# Designing a minibinder against ribonuclease VapC

The target is bacterial ribonuclease VapC: MRALLDINVIIALLDRGHVMHRAACLWMEQELQDGWATSPIIENGVVRIMSQPAYPNHHPAPQVAARLTEACNHPSHQFWPEEISLLQKGLIRWERLLAPRQITDCYLLALAVTRGGRFVSFDKRISLELVPSSGAANLAIIPPVAP

The starting binder is: MLTKEEEKEYKQHRAAEDIDALVDFVEKALKERGVSKKEIKKFLDKIEKLTDEKEQLEYIDKEVEKRLQ

Here is the predicted structure of the unmutated complex.
């Protein structure tokens, strides 16, 4: 299954100083078999966060965008338009939502399901139950590496 | 006090406004310093009571300043 990489996973891959850099690289080496993907939400988040002055290894937004463009030029990459609506009936079990911050992850998980892929994240709290069409194969959580 | 590596991790998650990662970070840091389960639970319960993400981020920043700085 192609891997839709969460914002922080891509940040970790691009930033050698990220605390999860080694974990993300190792996961890409061992678990990535069908390539990776980005969507507009993900690309937006990567550029915005890495260009924040508060981000420890920040760079100007044009430089972050150029670096991400270079990564996305690799043959293993696909761009996935956000072709589904969050408002589509049955996409999200809204009655099970515990917090608004879950919404983006649910949407990205649903997008990955629609594409026959998997959403890949560090966040072990992502809920398959919020997305009726999802199963265990549609989500991968990258664990930290042992010292 | 936060180590250099803890400070970097905190800043990475904070710039991302990643509340779940920040909560995990604080919980881990408090456990490593021997803070009681009761005090850790108070922190976790307070985060759950706050519904506004700006307030959650501000509370996390205050707890880091108060207990880990």
């Amino acid at each position: 299954m192609r891997a839709l990489l969460d914002i922080n996973v891509i940040i970790a891959l691009l930033d050698r100083g990220h605390v999860m850099h080694r974990a993300a690289c190792l996961w890409m080496e061992q678990e990535l078999q069908d390539g990776w993907a980005t969507s507009p939400i993900i690309e937006n988040g990567v550029v915005r966060i890495m260009s924040q002055p508060a981000y420890p290894n920040h760079h100007p937004a044009p430089q972050v965008a150029a670096r991400l463009t270079e990564a996305c030029n690799h043959p293993s990459h696909q761009f996935w338009p956000e072709e589904i609506s969050l408002l589509q009936k049955g996409l999200i079990r809204w009655e099970r939502l515990l917090a608004p911050r879950q919404i983006t992850d649910c949407y990205l998980l649903a997008l990955a399901v629609t594409r026959g892929g998997r959403f890949v994240s560090f966040d072990k709290r992502i809920s398959l139950e919020l997305v009726p069409s999802s199963g265990a194969a549609n989500l991968a959580i990258i664990p930290p590496v042992a010292p | 006090m936060l180590t250099k590596e803890e400070e970097k991790e905190y800043k990475q998650h904070r710039a991302a406004e990643d509340i779940d990662a920040l909560v995990d970070f604080v919980e881990k840091a408090l456990k490593e310093r021997g803070v009681s389960k009761k005090e850790i639970k108070k922190f976790l319960d307070k985060i759950e009571k706050l519904t506004d993400e700006k307030e959650q981020l501000e509370y996390i920043d205050k707890e880091v300043e108060k207990r880990l700085q």

All structures and changes in binding described here are computed by a model, not measured.

## The face around target R101 and R125

Round 1, I19->Y/D20->S, is predicted to boost binding. Binder D20 forms a salt bridge with target R101, but sits close to the like charge of target D123. Neutral S20 gives up that bridge and hydrogen bonds to D123 and R125, while Y19 lies against R101 as the isoleucine did. Relief of charge repulsion is a plausible cause, though the tyrosine may contribute. Both substitutions enter the parent sequence, the best design so far.

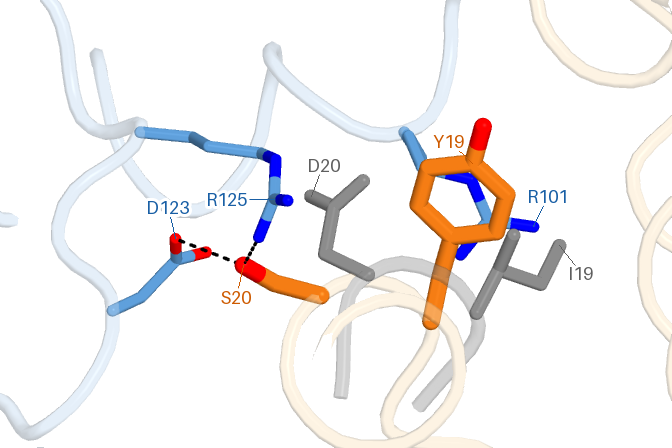
I19->Y and D20->S near target R101, D123 and R125, with old side chains in gray, new ones in orange and target residues in blue. Throughout, dashed lines are the polar contacts of just the one model drawn; a bond that most other predictions lack is treated as absent in the text.

Round 2 makes I47->V/E53->D, and predicted affinity increases. Binder position 47, in helix 3, has no lasting target contact with either side chain. In helix 4, the shorter D53 still rests on target R101 but lacks the hydrogen bond E53 made to its backbone. These contacts don't explain the gain. Both substitutions carry forward.

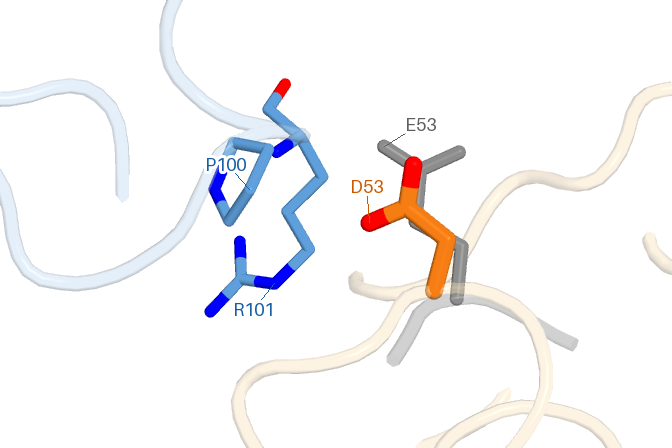
E53->D beside target P100 and R101.

## Helix 1 and its flanking contacts

Round 3, Q12->W/D18->E, brings a large predicted loss, and the model cannot place the binder reliably. In the parent sequence, Q12 hydrogen bonds to the backbone of target G17 and V19 and nestles against H18, Y55 and P56, while binder D18 hydrogen bonds to target N8. Tryptophan may be too bulky there, but the longer acid could also be responsible. Neither is kept.

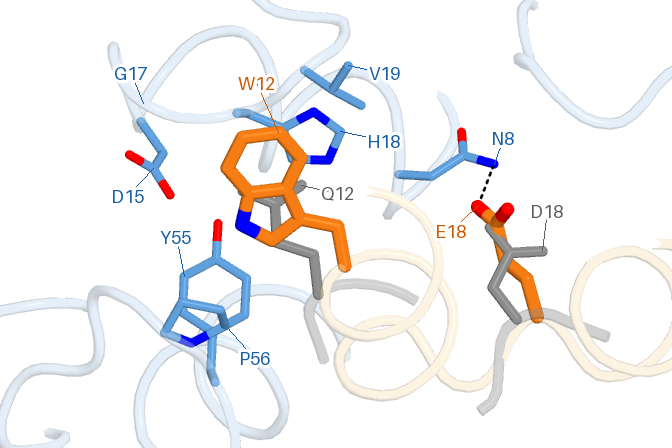
Q12->W and D18->E with target N8, G17, H18, V19, Y55 and P56.

With E9->S/D18->N/D53->S, round 4 is predicted to bind worse. The binder's packing on target V19, hydrogen bond to N8 and packing on R101, respectively, all fade to glancing contacts. Binder K8 also stops leaning on target P56. The serines probably lack the reach of the residues they replace, and the parent sequence stands.

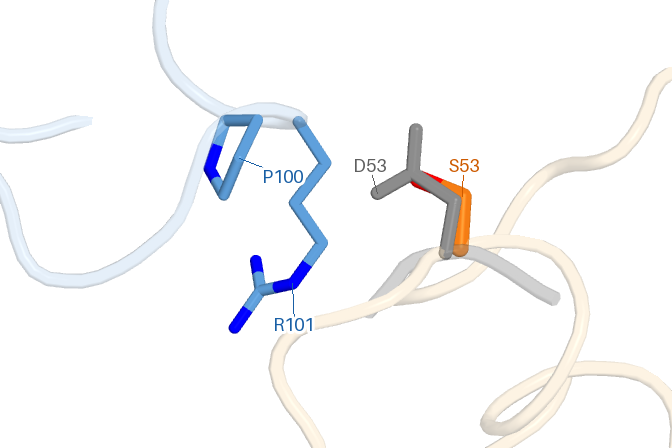
D53->S next to target P100 and R101.

Round 5 tries Q12->I/H13->Y/L68->F, a predicted gain. Binder I12 cannot make glutamine's hydrogen bonds, yet keeps the packing on target H18, Y55 and P56, rings that should suit a nonpolar neighbor. Y13 settles onto target V19, which histidine only grazed, and F68 stays clear of the target. The gain may come from better hydrophobic contact, and it arrives despite binder D18 losing its bond to target N8. All three are adopted.

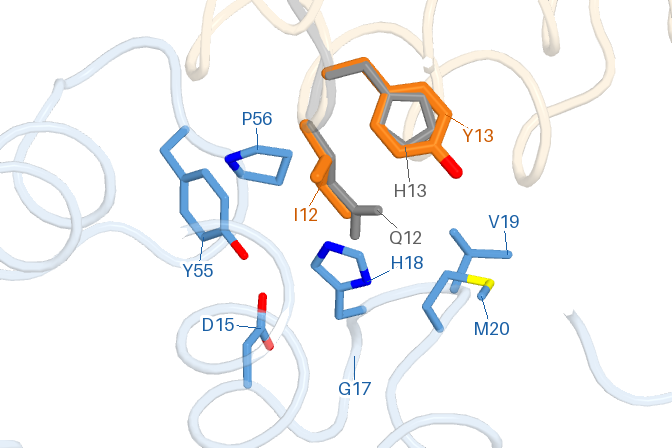
Q12->I and H13->Y among target H18, V19, Y55 and P56.

## Helix 2 and the target's D123 to R125 loop

In round 6, E9->W/S20->Q is predicted to weaken binding greatly, leaving no trustworthy bound structure. Binder E9 had rested on target V19, and S20 had bonded to D123 and R125. Glutamine may be too long for that close polar fit, though the large tryptophan is an equally possible cause. The variant is dropped.

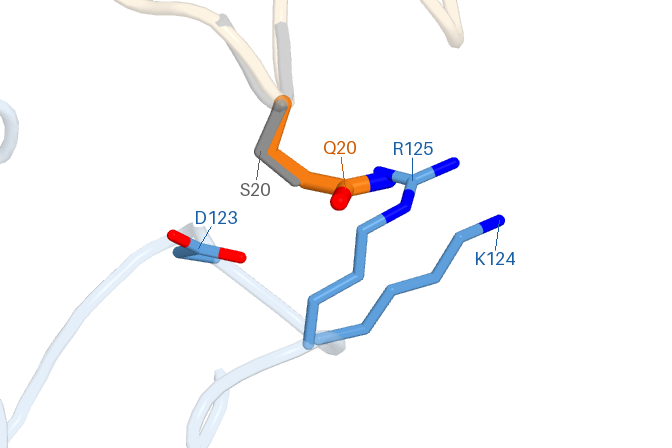
S20->Q, overlaid on the parent sequence's pose, with target D123, K124 and R125.

Round 7, D24->Q/D53->L, is predicted to bind far worse. Binder D24 forms salt bridges with target K124 and R125, whereas neutral Q24 only brushes K124. Binder S20 loses its hydrogen bonds to R125 too, and L53 loses the already faint contact with R101. New salt bridges from binder E48 to R101 and R125 evidently don't compensate, so the parent sequence stays.

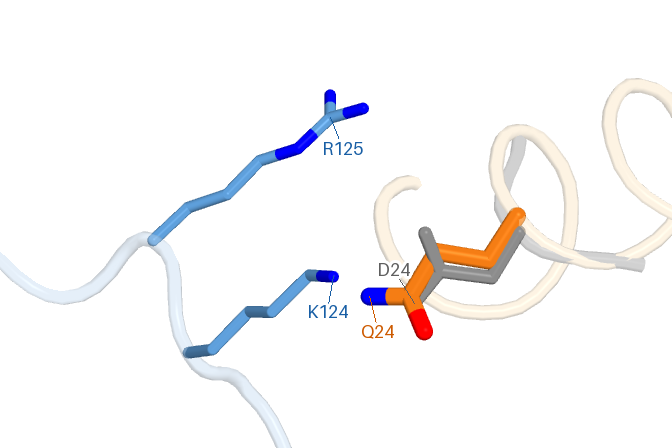
D24->Q facing target K124 and R125.

For round 8, M1->G/L30->M, predicted affinity increases. Neither the binder's N-terminal residue nor position 30 in helix 2 makes sustained contact with the target, before or after. Binder T51 does come to rest on target A99, which could reflect a small shift in the fold or pose, but the cause is unclear. Both substitutions join the parent sequence.

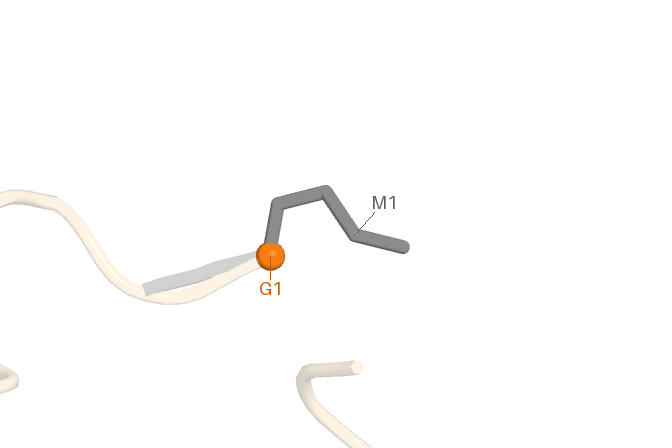
M1->G, with no target residue close enough to show.

Round 9, I12->Q/S20->D, restores two starting residues and is predicted to diminish binding sharply. Binder Q12 regains its hydrogen bonds to the target backbone but loses the packing on Y55. D20 forms a salt bridge with target R125, at the price of again placing a negative charge beside D123. This supports I12 and S20 as a pair without separating their effects, and both remain.

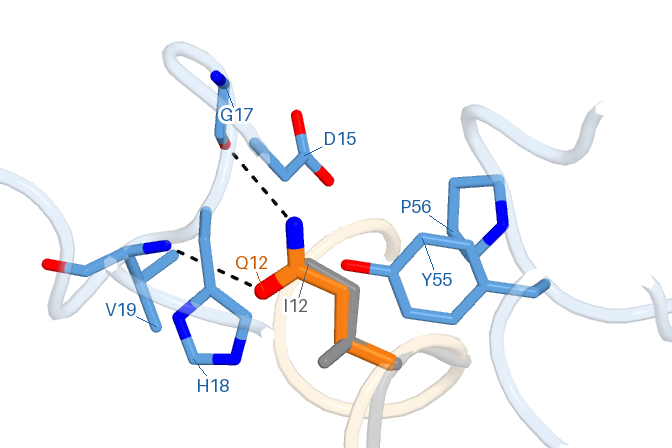
I12->Q near target G17, H18, V19, Y55 and P56.

## Around target R101, N8 and P56

Round 10 shortens two side chains with E17->D/Q56->N and is predicted to weaken binding. In the parent sequence, E17 and D53 now have backbone-mediated hydrogen bonds with target R101, and Q56 hydrogen bonds to it as well. All of these vanish, along with binder T51's packing on target A99. Length seems to matter even when the functional group is unchanged. The substitutions are discarded.

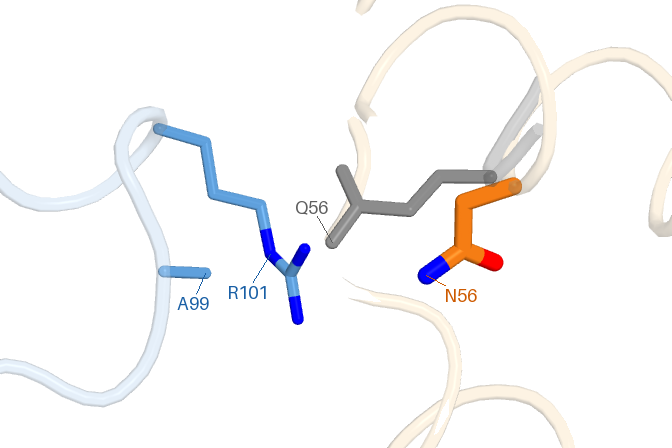
Q56->N beside target A99 and R101.

K8->E/A16->L/T51->R, in round 11, gives a large predicted loss and no dependable pose. Binder K8 had hydrogen bonded to the backbone of target G17, which a carboxylate is poorly suited to reproduce. A16 had fitted against target I49, where leucine may crowd, and R51 adds a positive charge near target A99 and R101. Any could be responsible, and none is retained.

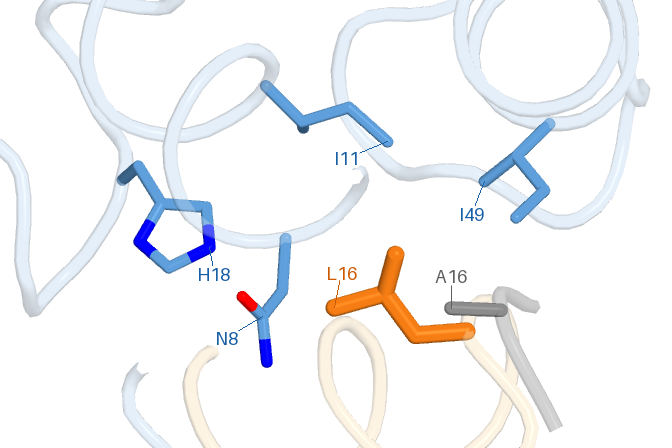
A16->L with target N8, I11, H18 and I49.

Round 12, E9->I/D18->F/L57->D, is predicted to bind much worse, with the binder's placement uncertain. Binder E9 had packed on target V19, while D18 and L57 only skimmed N8 and R101. Such light contacts explain little. Perhaps phenylalanine doesn't fit the loop, or aspartate in place of leucine unsettles the binder's own fold. The parent sequence is unchanged.

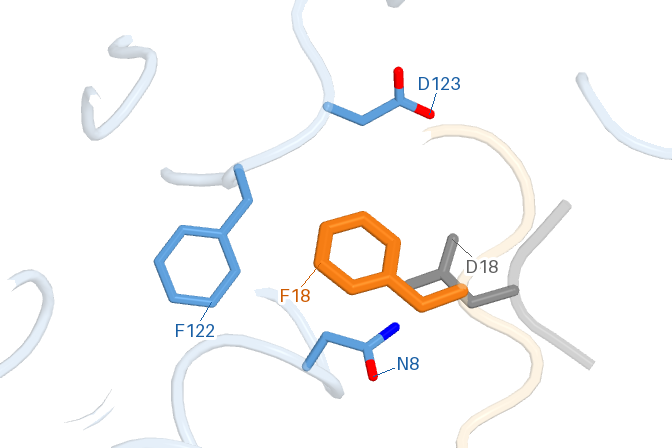
D18->F near target N8, F122 and D123.

Round 13 makes Y19->L/D24->E, and predicted affinity decreases steeply. Binder L19 still lies against target R101, but E24 loses the salt bridges to K124 and R125 despite keeping its charge. As in round 7, binder S20 also lets go of R125. Both replacements at position 24 are longer than aspartate, suggesting that geometry matters here, though losing the tyrosine may add to the cost. Y19 and D24 stay.

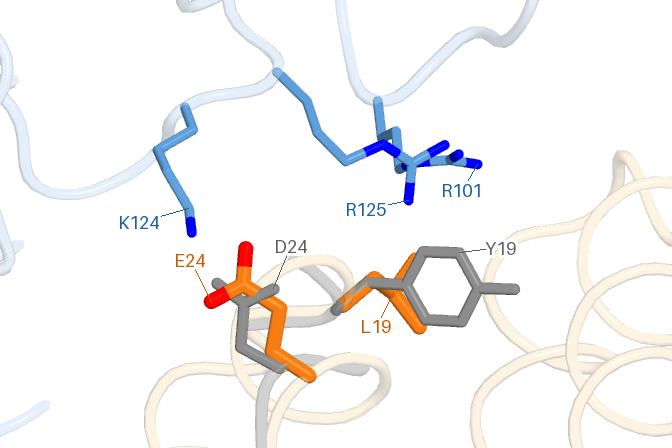
Y19->L and D24->E with target R101, K124 and R125.

Round 14, K8->F/Q56->I, is predicted to diminish binding substantially. Binder F8 packs on target G17, P56 and N57, but cannot donate lysine's hydrogen bond. Nonpolar I56 likewise cannot bond to target R101, and binder E17 and D53 lose their hydrogen bonds with that arginine too. The added packing appears a poor trade, and the variant is set aside.

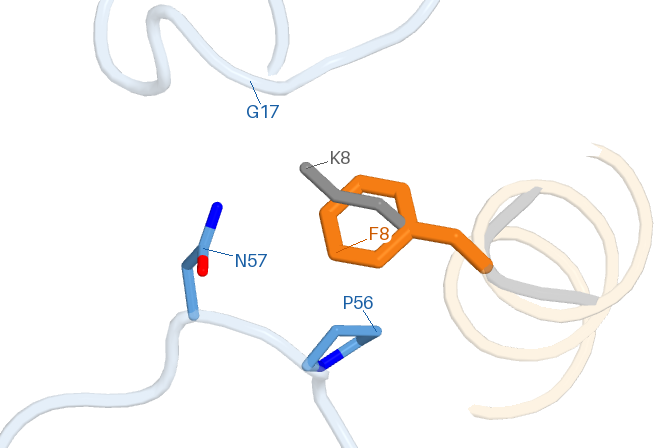
K8->F against target G17, P56 and N57.

Round 15 pairs K8->I/E17->Y, for a large predicted loss. Binder I8 keeps contact with target P56 but not G17, and Y17 has no persistent target contact. Binder D53's hydrogen bond with R101 and T51's packing on A99 disappear, as in rounds 10 and 14, suggesting that these contacts depend on one another. Neither substitution carries forward.

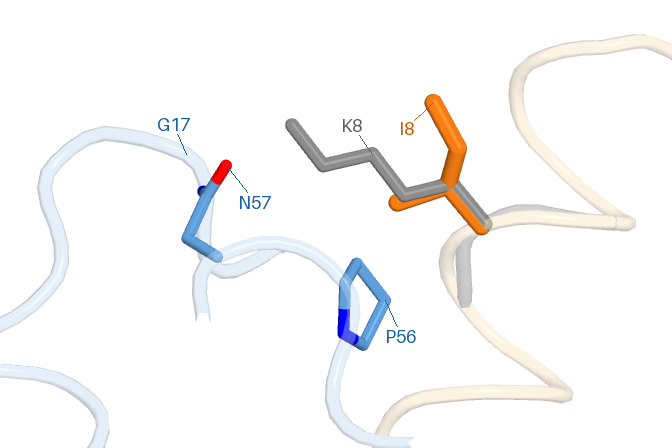
K8->I alongside target G17, P56 and N57.

In round 16, I12->N/E27->K is predicted to weaken binding severely, and no convincing complex emerges. Asparagine puts a short polar group where binder I12 packed on target H18, Y55 and P56. Binder K27 brings a positive charge toward target K124, which E27 had lightly touched. Either lost packing or repulsion could account for it, and the parent sequence is retained.

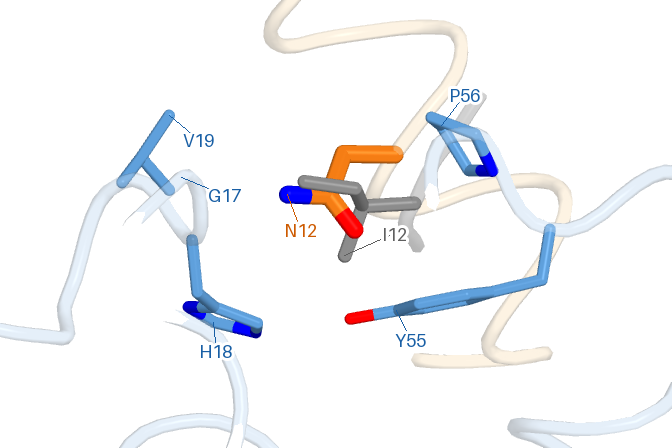
I12->N with target G17, H18, V19, Y55 and P56.

## What the VapC surface asks of a binder

The best design is the one from round 8, predicted to bind far better than the start and with a confidently modelled interface: GLTKEEEKEYKIYRAAEDYSALVDFVEKAMKERGVSKKEIKKFLDKVEKLTDDKEQLEYIDKEVEKRFQ

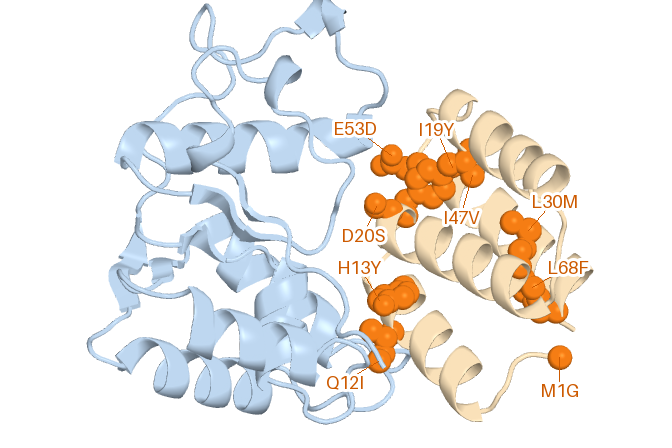
The final complex, with the target in pale blue, the binder in pale orange and side chains that differ from the start as orange spheres.

Substitutions always come in groups here, so preferences at single positions are inferences. Along binder helix 1, the predictions favor a medium-sized hydrophobic residue, I12, against target H18, Y55 and P56. Small A15 and A16 fit against target A54, Y55 and I49, and K8 supplies a hydrogen bond to the G17 backbone.

On helix 2, they favor a small, neutral hydrogen bonder, S20, between target D123 and R125, and a short acid, D24, for K124 and R125. Target R101 is best served by binder Y19 for packing, with E17, D53 and Q56 as polar partners.

The predictions argue against an acid or a longer side chain at binder position 20, lengthening D24, tryptophan or an amide at 12, and replacing K8, E17 or Q56 with residues that give up their hydrogen bonds.